Client: The target is a thioredoxin family protein from a Thermoplasmata archaeon.

Target sequence: MEKWGAEAFQGNRLDRPGDWGICFLADWCPFCRAYVRVFKKLDGAAPFPLAIADVTDLDSPLWDSFHIDVVPTLVAFRDGKAIWRKDGERMVGLTARDLDELRKALAR

Starting nanobody: EVQLVESGGGLVQAGESLRLSCAASGSLADAAMVGWYRQPPGKQREGVAAIFIDGSLYYAESVKGRFAISKANAKNTVYLQMNSLRPEDTAVYYCKVFIGGRGYWGQGTQVTVSS

The two are predicted to dock like this:
Amino acid sequence: MEKWGAEAFQGNRLDRPGDWGICFLADWCPFCRAYVRVFKKLDGAAPFPLAIADVTDLDSPLWDSFHIDVVPTLVAFRDGKAIWRKDGERMVGLTARDLDELRKALAR
Amino acid sequence: EVQLVESGGGLVQAGESLRLSCAASGSLADAAMVGWYRQPPGKQREGVAAIFIDGSLYYAESVKGRFAISKANAKNTVYLQMNSLRPEDTAVYYCKVFIGGRGYWGQGTQVTVSS
């Protein structure tokens, strides 16, 4: 599973064609550290590729470009455009159910 | 919902010190990150200093050795001690905390350093 910085994006668009499931994560956040294990287990099992958007750097432009107020945050991209998004729930983060919703969003 | 109020900004001469305070409406004990950002005139907002939940510290290279971040648990307050201030430290300074996976911002306090 690839881990990308801001270089993989142009503003609020992914600089790649096709369908992608992308999780925005910061290494210092306990909810992100817990969720990364769940997210990585889907790798190779999903019908689309997955990647991590790394926002560990406090100065990452991704915080502003995607208006990230919560980590972890899960986004479905189709041909560079975000078509679905789930911000982690306060005090909970993201769950395996959120991965099922990602699959449904990209199945459409 | 967490509210943050910064104070301690003002106009000072180069070489002087200021101490910024950020009072939180709730506990900072479980914050994944508490920190300070600044936005210089005409520039993007940038990270200045942070305390992470594991106790590790971050400082921007431009402020290392001059600025010190601290937290007072009993007061739910984060501090930024700014020593040896320079004109390029002129900015609006913002407090930010991450609690429960969500980031919260203060409204900012102006620091102006004249030569």

Consultant: Every structure and binding outcome here comes from computation, not measurement.

Client: Numbering sequentially along each chain, what does Y58R in the nanobody's CDR2 do?

Consultant: It is predicted to improve binding and becomes the running best. The tyrosine lay against target L58, while arginine only grazes target D57, L58 and D59, and nanobody Y37 loses its contact with L58. A positive charge near the aspartates may explain the gain, though no salt bridge appears.

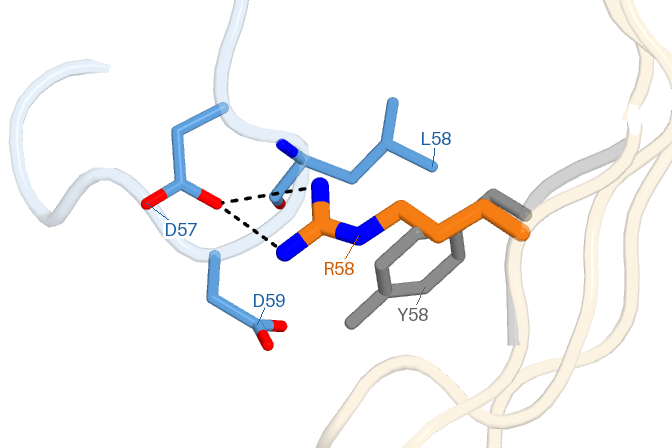
Y58R beside target D57, L58 and D59, with the old side chain gray, the new one orange and target residues blue. Throughout, dashed lines are the polar contacts of just the one model drawn; only those that persist from model to model count as bonds in the text.

Client: What about M33L in CDR1?

Consultant: It is expected to reduce affinity sharply. Methionine rests against target W28, and with leucine the complex cannot be modelled reliably. A branched side chain may fit that ring less well than a flexible one.

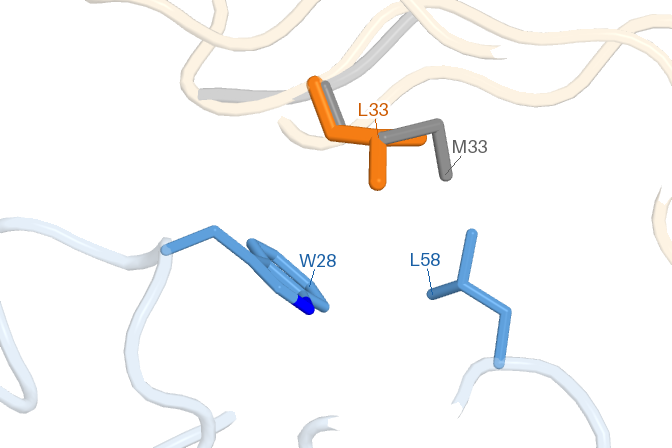
M33L with target W28 and L58.

Client: And G100N in CDR3?

Consultant: This is a far poorer predicted binder. Glycine makes a backbone hydrogen bond with target M91, but the variant has no dependable placement. The loop, as it stands, may not accommodate asparagine.

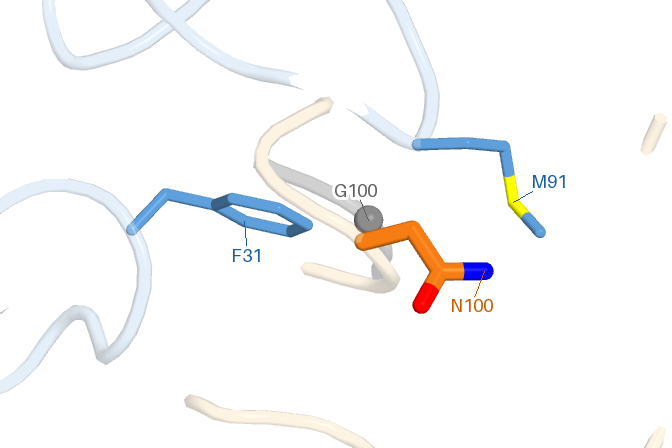
G100N near target F31 and M91.

Client: How does R58F/Y104S fare?

Consultant: The pair is predicted to be very harmful. It removes the charge near target D57 and D59, and the hydroxyl-bearing CDR3 ring that hydrogen-bonds to target R90. No credible complex emerges, and either loss could matter.

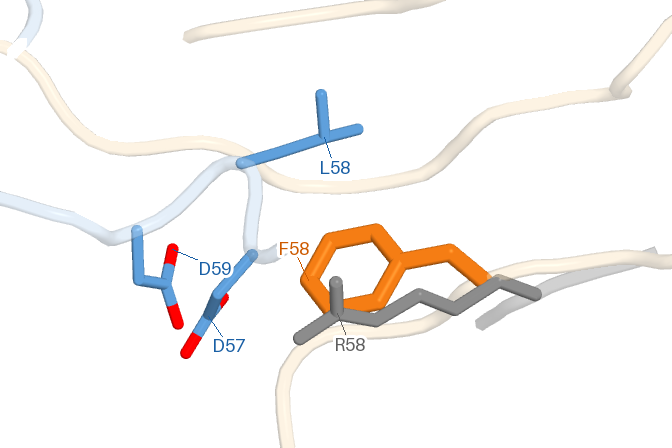
R58F beside target D57, L58 and D59.

Client: What happens with A50V/G100S?

Consultant: Predicted binding is severely impaired. A50 in CDR2 only brushes target L58, and G100 bonds to target M91. Both gain bulk, but the variant's position is too uncertain to show whether either is crowded.

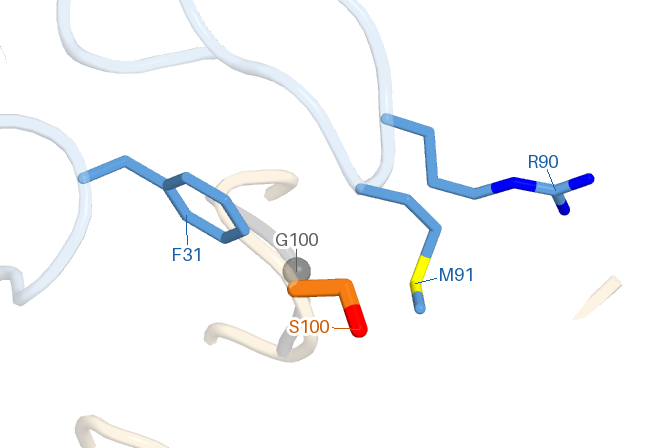
G100S with target F31, R90 and M91.

Client: And F52G in CDR2?

Consultant: Expect a large drop in affinity. Phenylalanine spans target W28 and L58, and glycine yields no trustworthy binding mode, plausibly because that hydrophobic contact is gone.

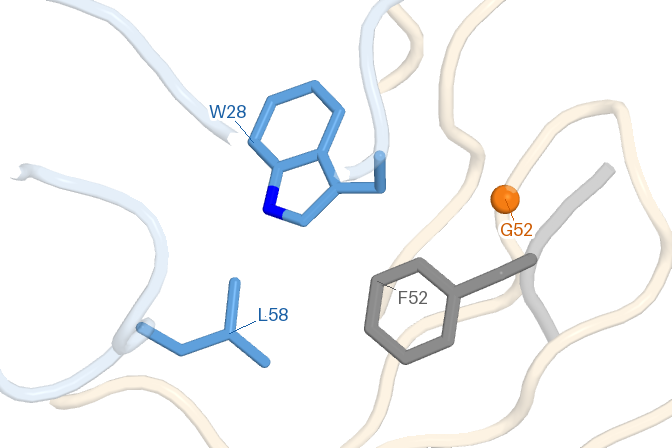
F52G with target W28 and L58.

Client: What does G101P do in CDR3?

Consultant: It is a poorer predicted binder. Proline keeps glycine's backbone hydrogen bond with target V71 and adds contacts with target F31, V70 and R90, while nanobody G100 loses its bond to target M91. Proline's rigidity may strain the loop, but the contacts alone do not settle the cause.

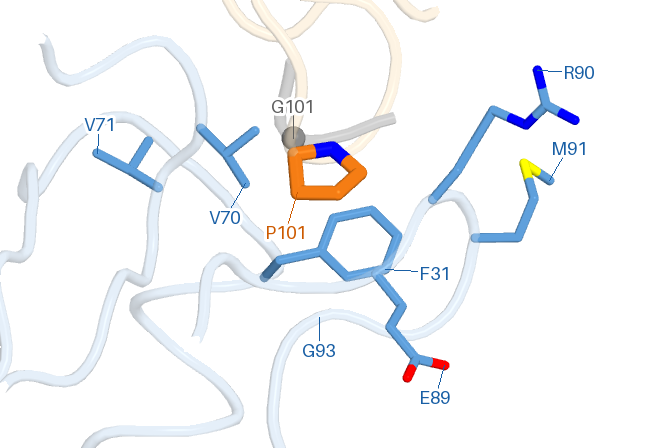
G101P among target F31, V70, V71, R90 and M91.

Client: How about G100R?

Consultant: It is predicted to impair binding greatly. The glycine bonded to target M91 gives way to a long, charged residue, and no convincing complex forms. Repulsion from target R90 is one possibility.

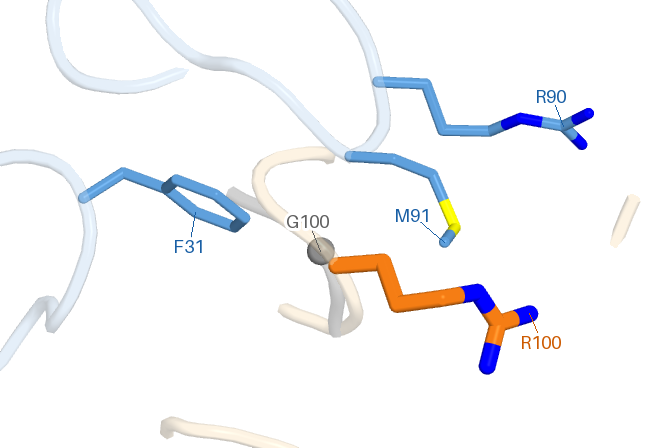
G100R near target F31, R90 and M91.

Client: And R58S?

Consultant: This step is expected to reduce affinity substantially. Arginine skims target D57, L58 and D59, whereas serine keeps no consistent contact. Even that light touch seems to count, perhaps through electrostatic attraction.

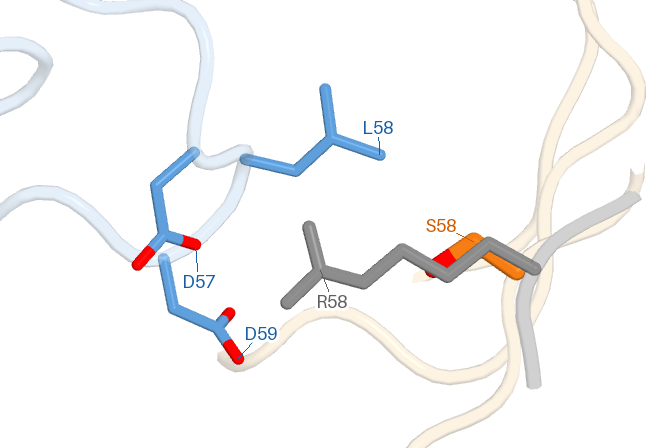
R58S beside target D57, L58 and D59.

Client: What comes of A32I/G101F?

Consultant: A much poorer predicted binder. A32 in CDR1 sits against target W28, and G101 bonds to target V71. Enlarging both leaves no reliable model, so crowding at either is only a guess.

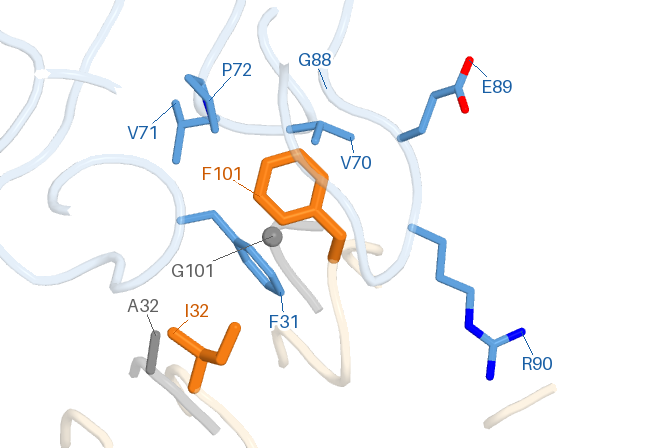
G101F, from A32I/G101F, with target F31, V70, V71 and R90.

Client: What about R58L/F98S?

Consultant: Together they are predicted to be highly harmful. Arginine's charge goes, as does the CDR3 ring that meets target W28, W63 and V71. Serine could hardly cover that hydrophobic patch, but the unresolved complex cannot separate the two effects.

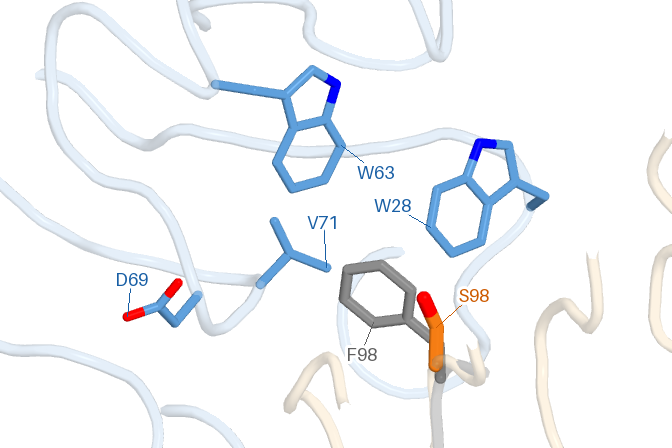
F98S laid onto the earlier design's pose, with target W28, W63, D69 and V71.

Client: And M33F/G100I?

Consultant: Expected affinity falls steeply. Bulkier residues replace the methionine against target W28 and the glycine bonded to target M91. With no dependable placement, neither can be singled out.

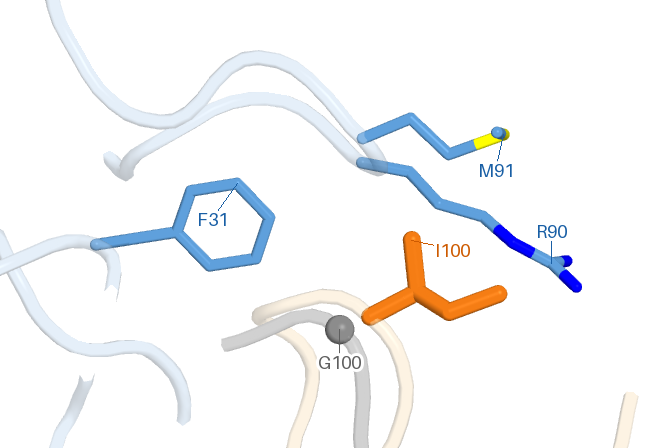
G100I near target F31, R90 and M91.

Client: How does I53R/Y104F compare?

Consultant: It is predicted to impair binding markedly. In CDR2, isoleucine's contact with target P30 dwindles to a graze with arginine. F104 still lies against target R90 but lacks the hydroxyl for tyrosine's hydrogen bond. Either change could contribute.

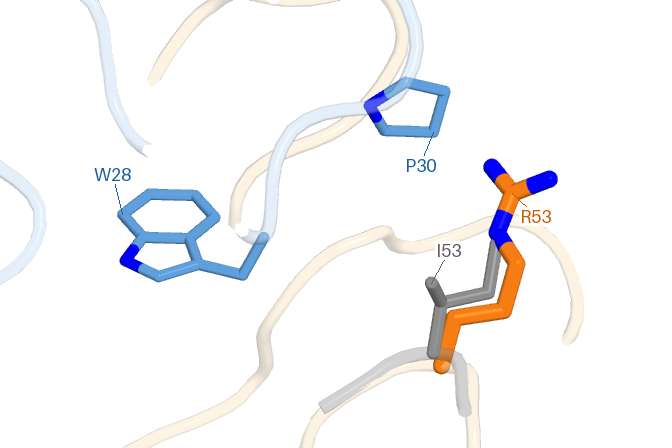
I53R with target W28 and P30.

Client: What of F52Y/G101Y?

Consultant: That is a far poorer predicted binder. It adds a hydroxyl to the ring contacting target W28 and L58, and a large ring where glycine bonds to target V71. The model is too uncertain to say which is responsible.

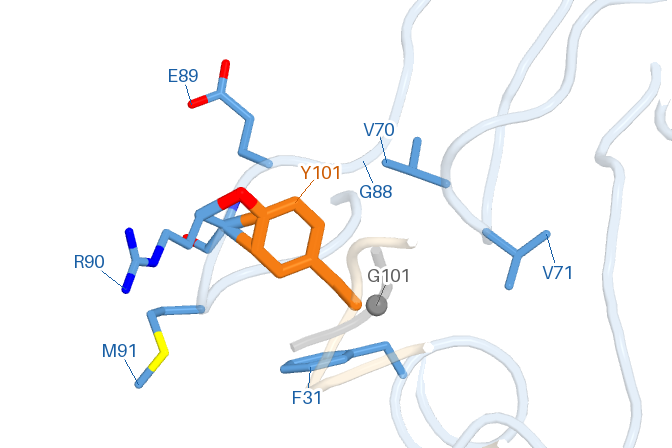
G101Y among target F31, V70, V71 and R90.

Client: And I53L/G101V?

Consultant: The pair is expected to enhance affinity and becomes the running best. L53 touches target P30 more lightly than isoleucine did. V101 keeps the backbone bond with target V71 and nestles against target F31, V70 and V71. Nanobody Y37 regains target L58 and F98 reaches target V70, although G100 loses its bond to target M91. Valine may fill a hydrophobic gap, but neither mutation is tested alone.

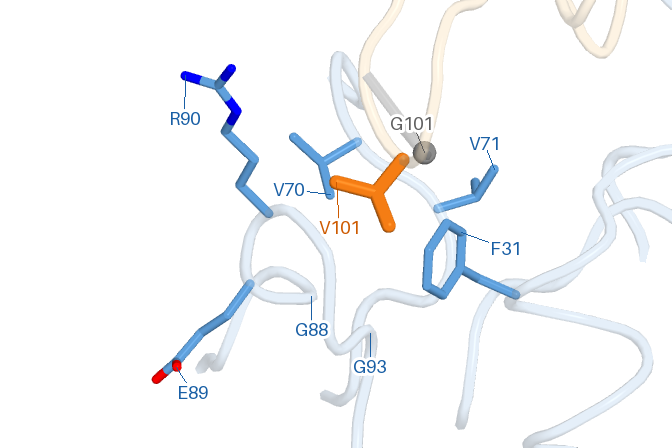
G101V among target F31, V70, V71 and R90.

Client: What does F52L/G103L do?

Consultant: It is predicted to be very harmful. The ring against target W28 goes, and leucine replaces the CDR3 glycine whose backbone bonds to target D69. No credible complex remains to distinguish lost packing from a disturbed loop.

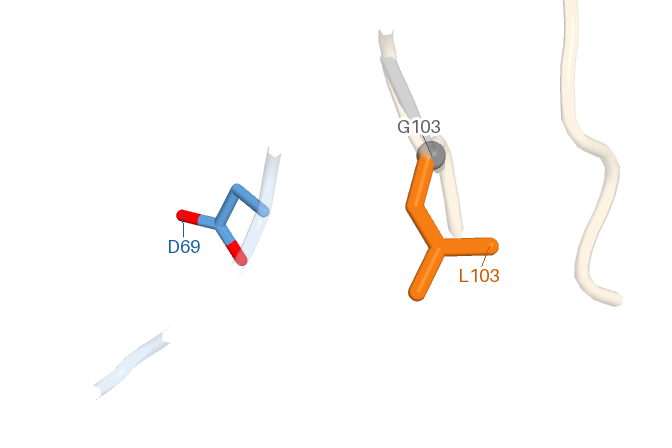
G103L beside target D69.

Client: What about G100N on this running best?

Consultant: Here it is predicted to be helpful, and it is carried forward. Glycine was only brushing target C29 and F31. Asparagine contacts target F31, R90 and M91 and hydrogen-bonds to M91's backbone, while nanobody V101 gains target E89.

The earlier G100N replaced a glycine already bonded to M91, whereas this one supplies a missing bond. I53L/G101V may have shifted the loop enough to make room, so a mutation's value can depend on its neighbors.

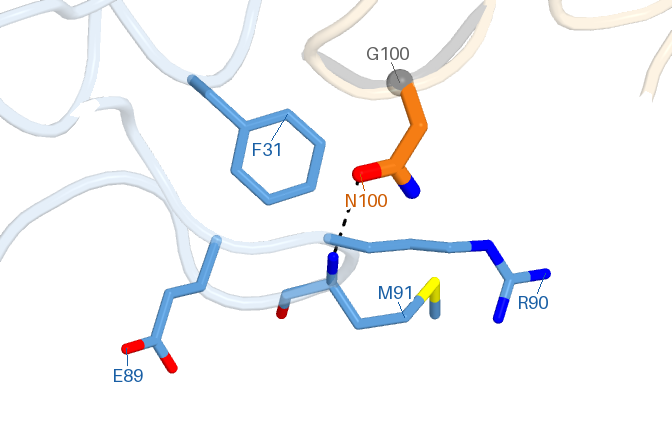
G100N with target F31, E89, R90 and M91.

Client: And F52L/F98H?

Consultant: It is expected to reduce affinity greatly. L52 keeps target W28 but loses target L58, which nanobody M33 now contacts. H98 also keeps only W28, losing target W63, V70 and V71. Thinner hydrophobic coverage is the likely cost, though each mutation's share is unknown.

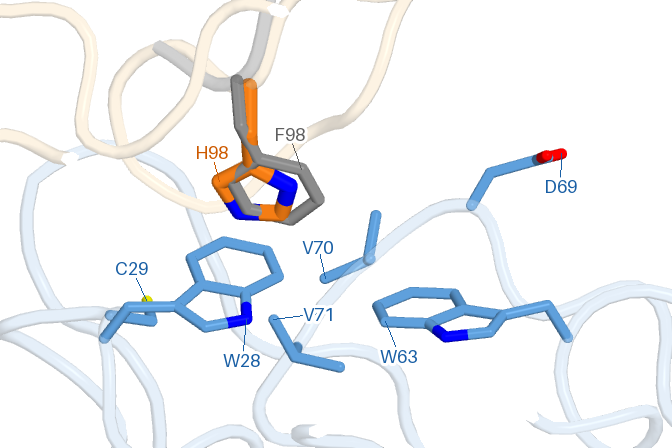
F98H with target W28, W63, V70 and V71.

Client: How does R58T fare?

Consultant: It is a poorer predicted binder. Arginine lightly touches target D57 and L58, and threonine grazes only L58. This again suggests that a long, positive side chain suits the acidic surroundings.

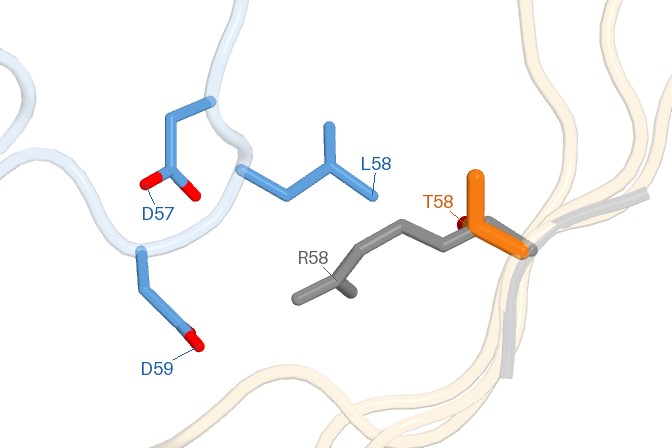
R58T beside target D57, L58 and D59.

Client: Which design is best overall?

Consultant: The one carrying I53L/Y58R/G100N/G101V. It is a far better predicted binder than the start, with a confidently modelled interface.

Final nanobody: EVQLVESGGGLVQAGESLRLSCAASGSLADAAMVGWYRQPPGKQREGVAAIFLDGSLRYAESVKGRFAISKANAKNTVYLQMNSLRPEDTAVYYCKVFINVRGYWGQGTQVTVSS

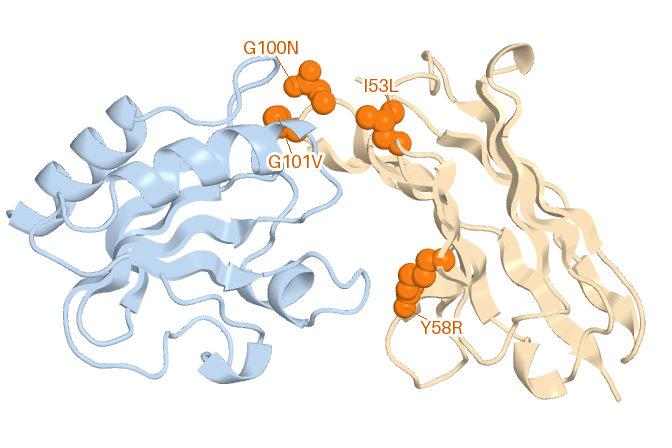
The final complex, with the target pale blue, the nanobody pale orange and side chains differing from the start as orange spheres.

Client: What does this target want from a binder?

Consultant: The predictions favor hydrophobic cover for target W28, provided by nanobody A32, M33, F52 and F98. F52 joins nanobody Y37 against target L58, and F98 extends to target W63, V70 and V71. They also favor arginine at nanobody position 58, near target D57 and D59.

In CDR3, they favor a compact hydrophobic valine at 101 against target F31 and V70. With L53 and V101 in place, asparagine at 100 can bond to target M91. Backbone hydrogen bonds link nanobody V101 to target V71 and G103 to target D69, with R102 resting against target V70. From the framework, G47 bonds to target D59 and E1 forms a salt bridge with target R90.

The predictions argue against leucine at nanobody position 33, glycine at 52, short neutral residues at 58, proline at 101, and enlarging 100 while 101 is still glycine. Replacing F98 or G103, or putting an aromatic ring at 101, also looks unfavorable, though that evidence comes only from paired mutations.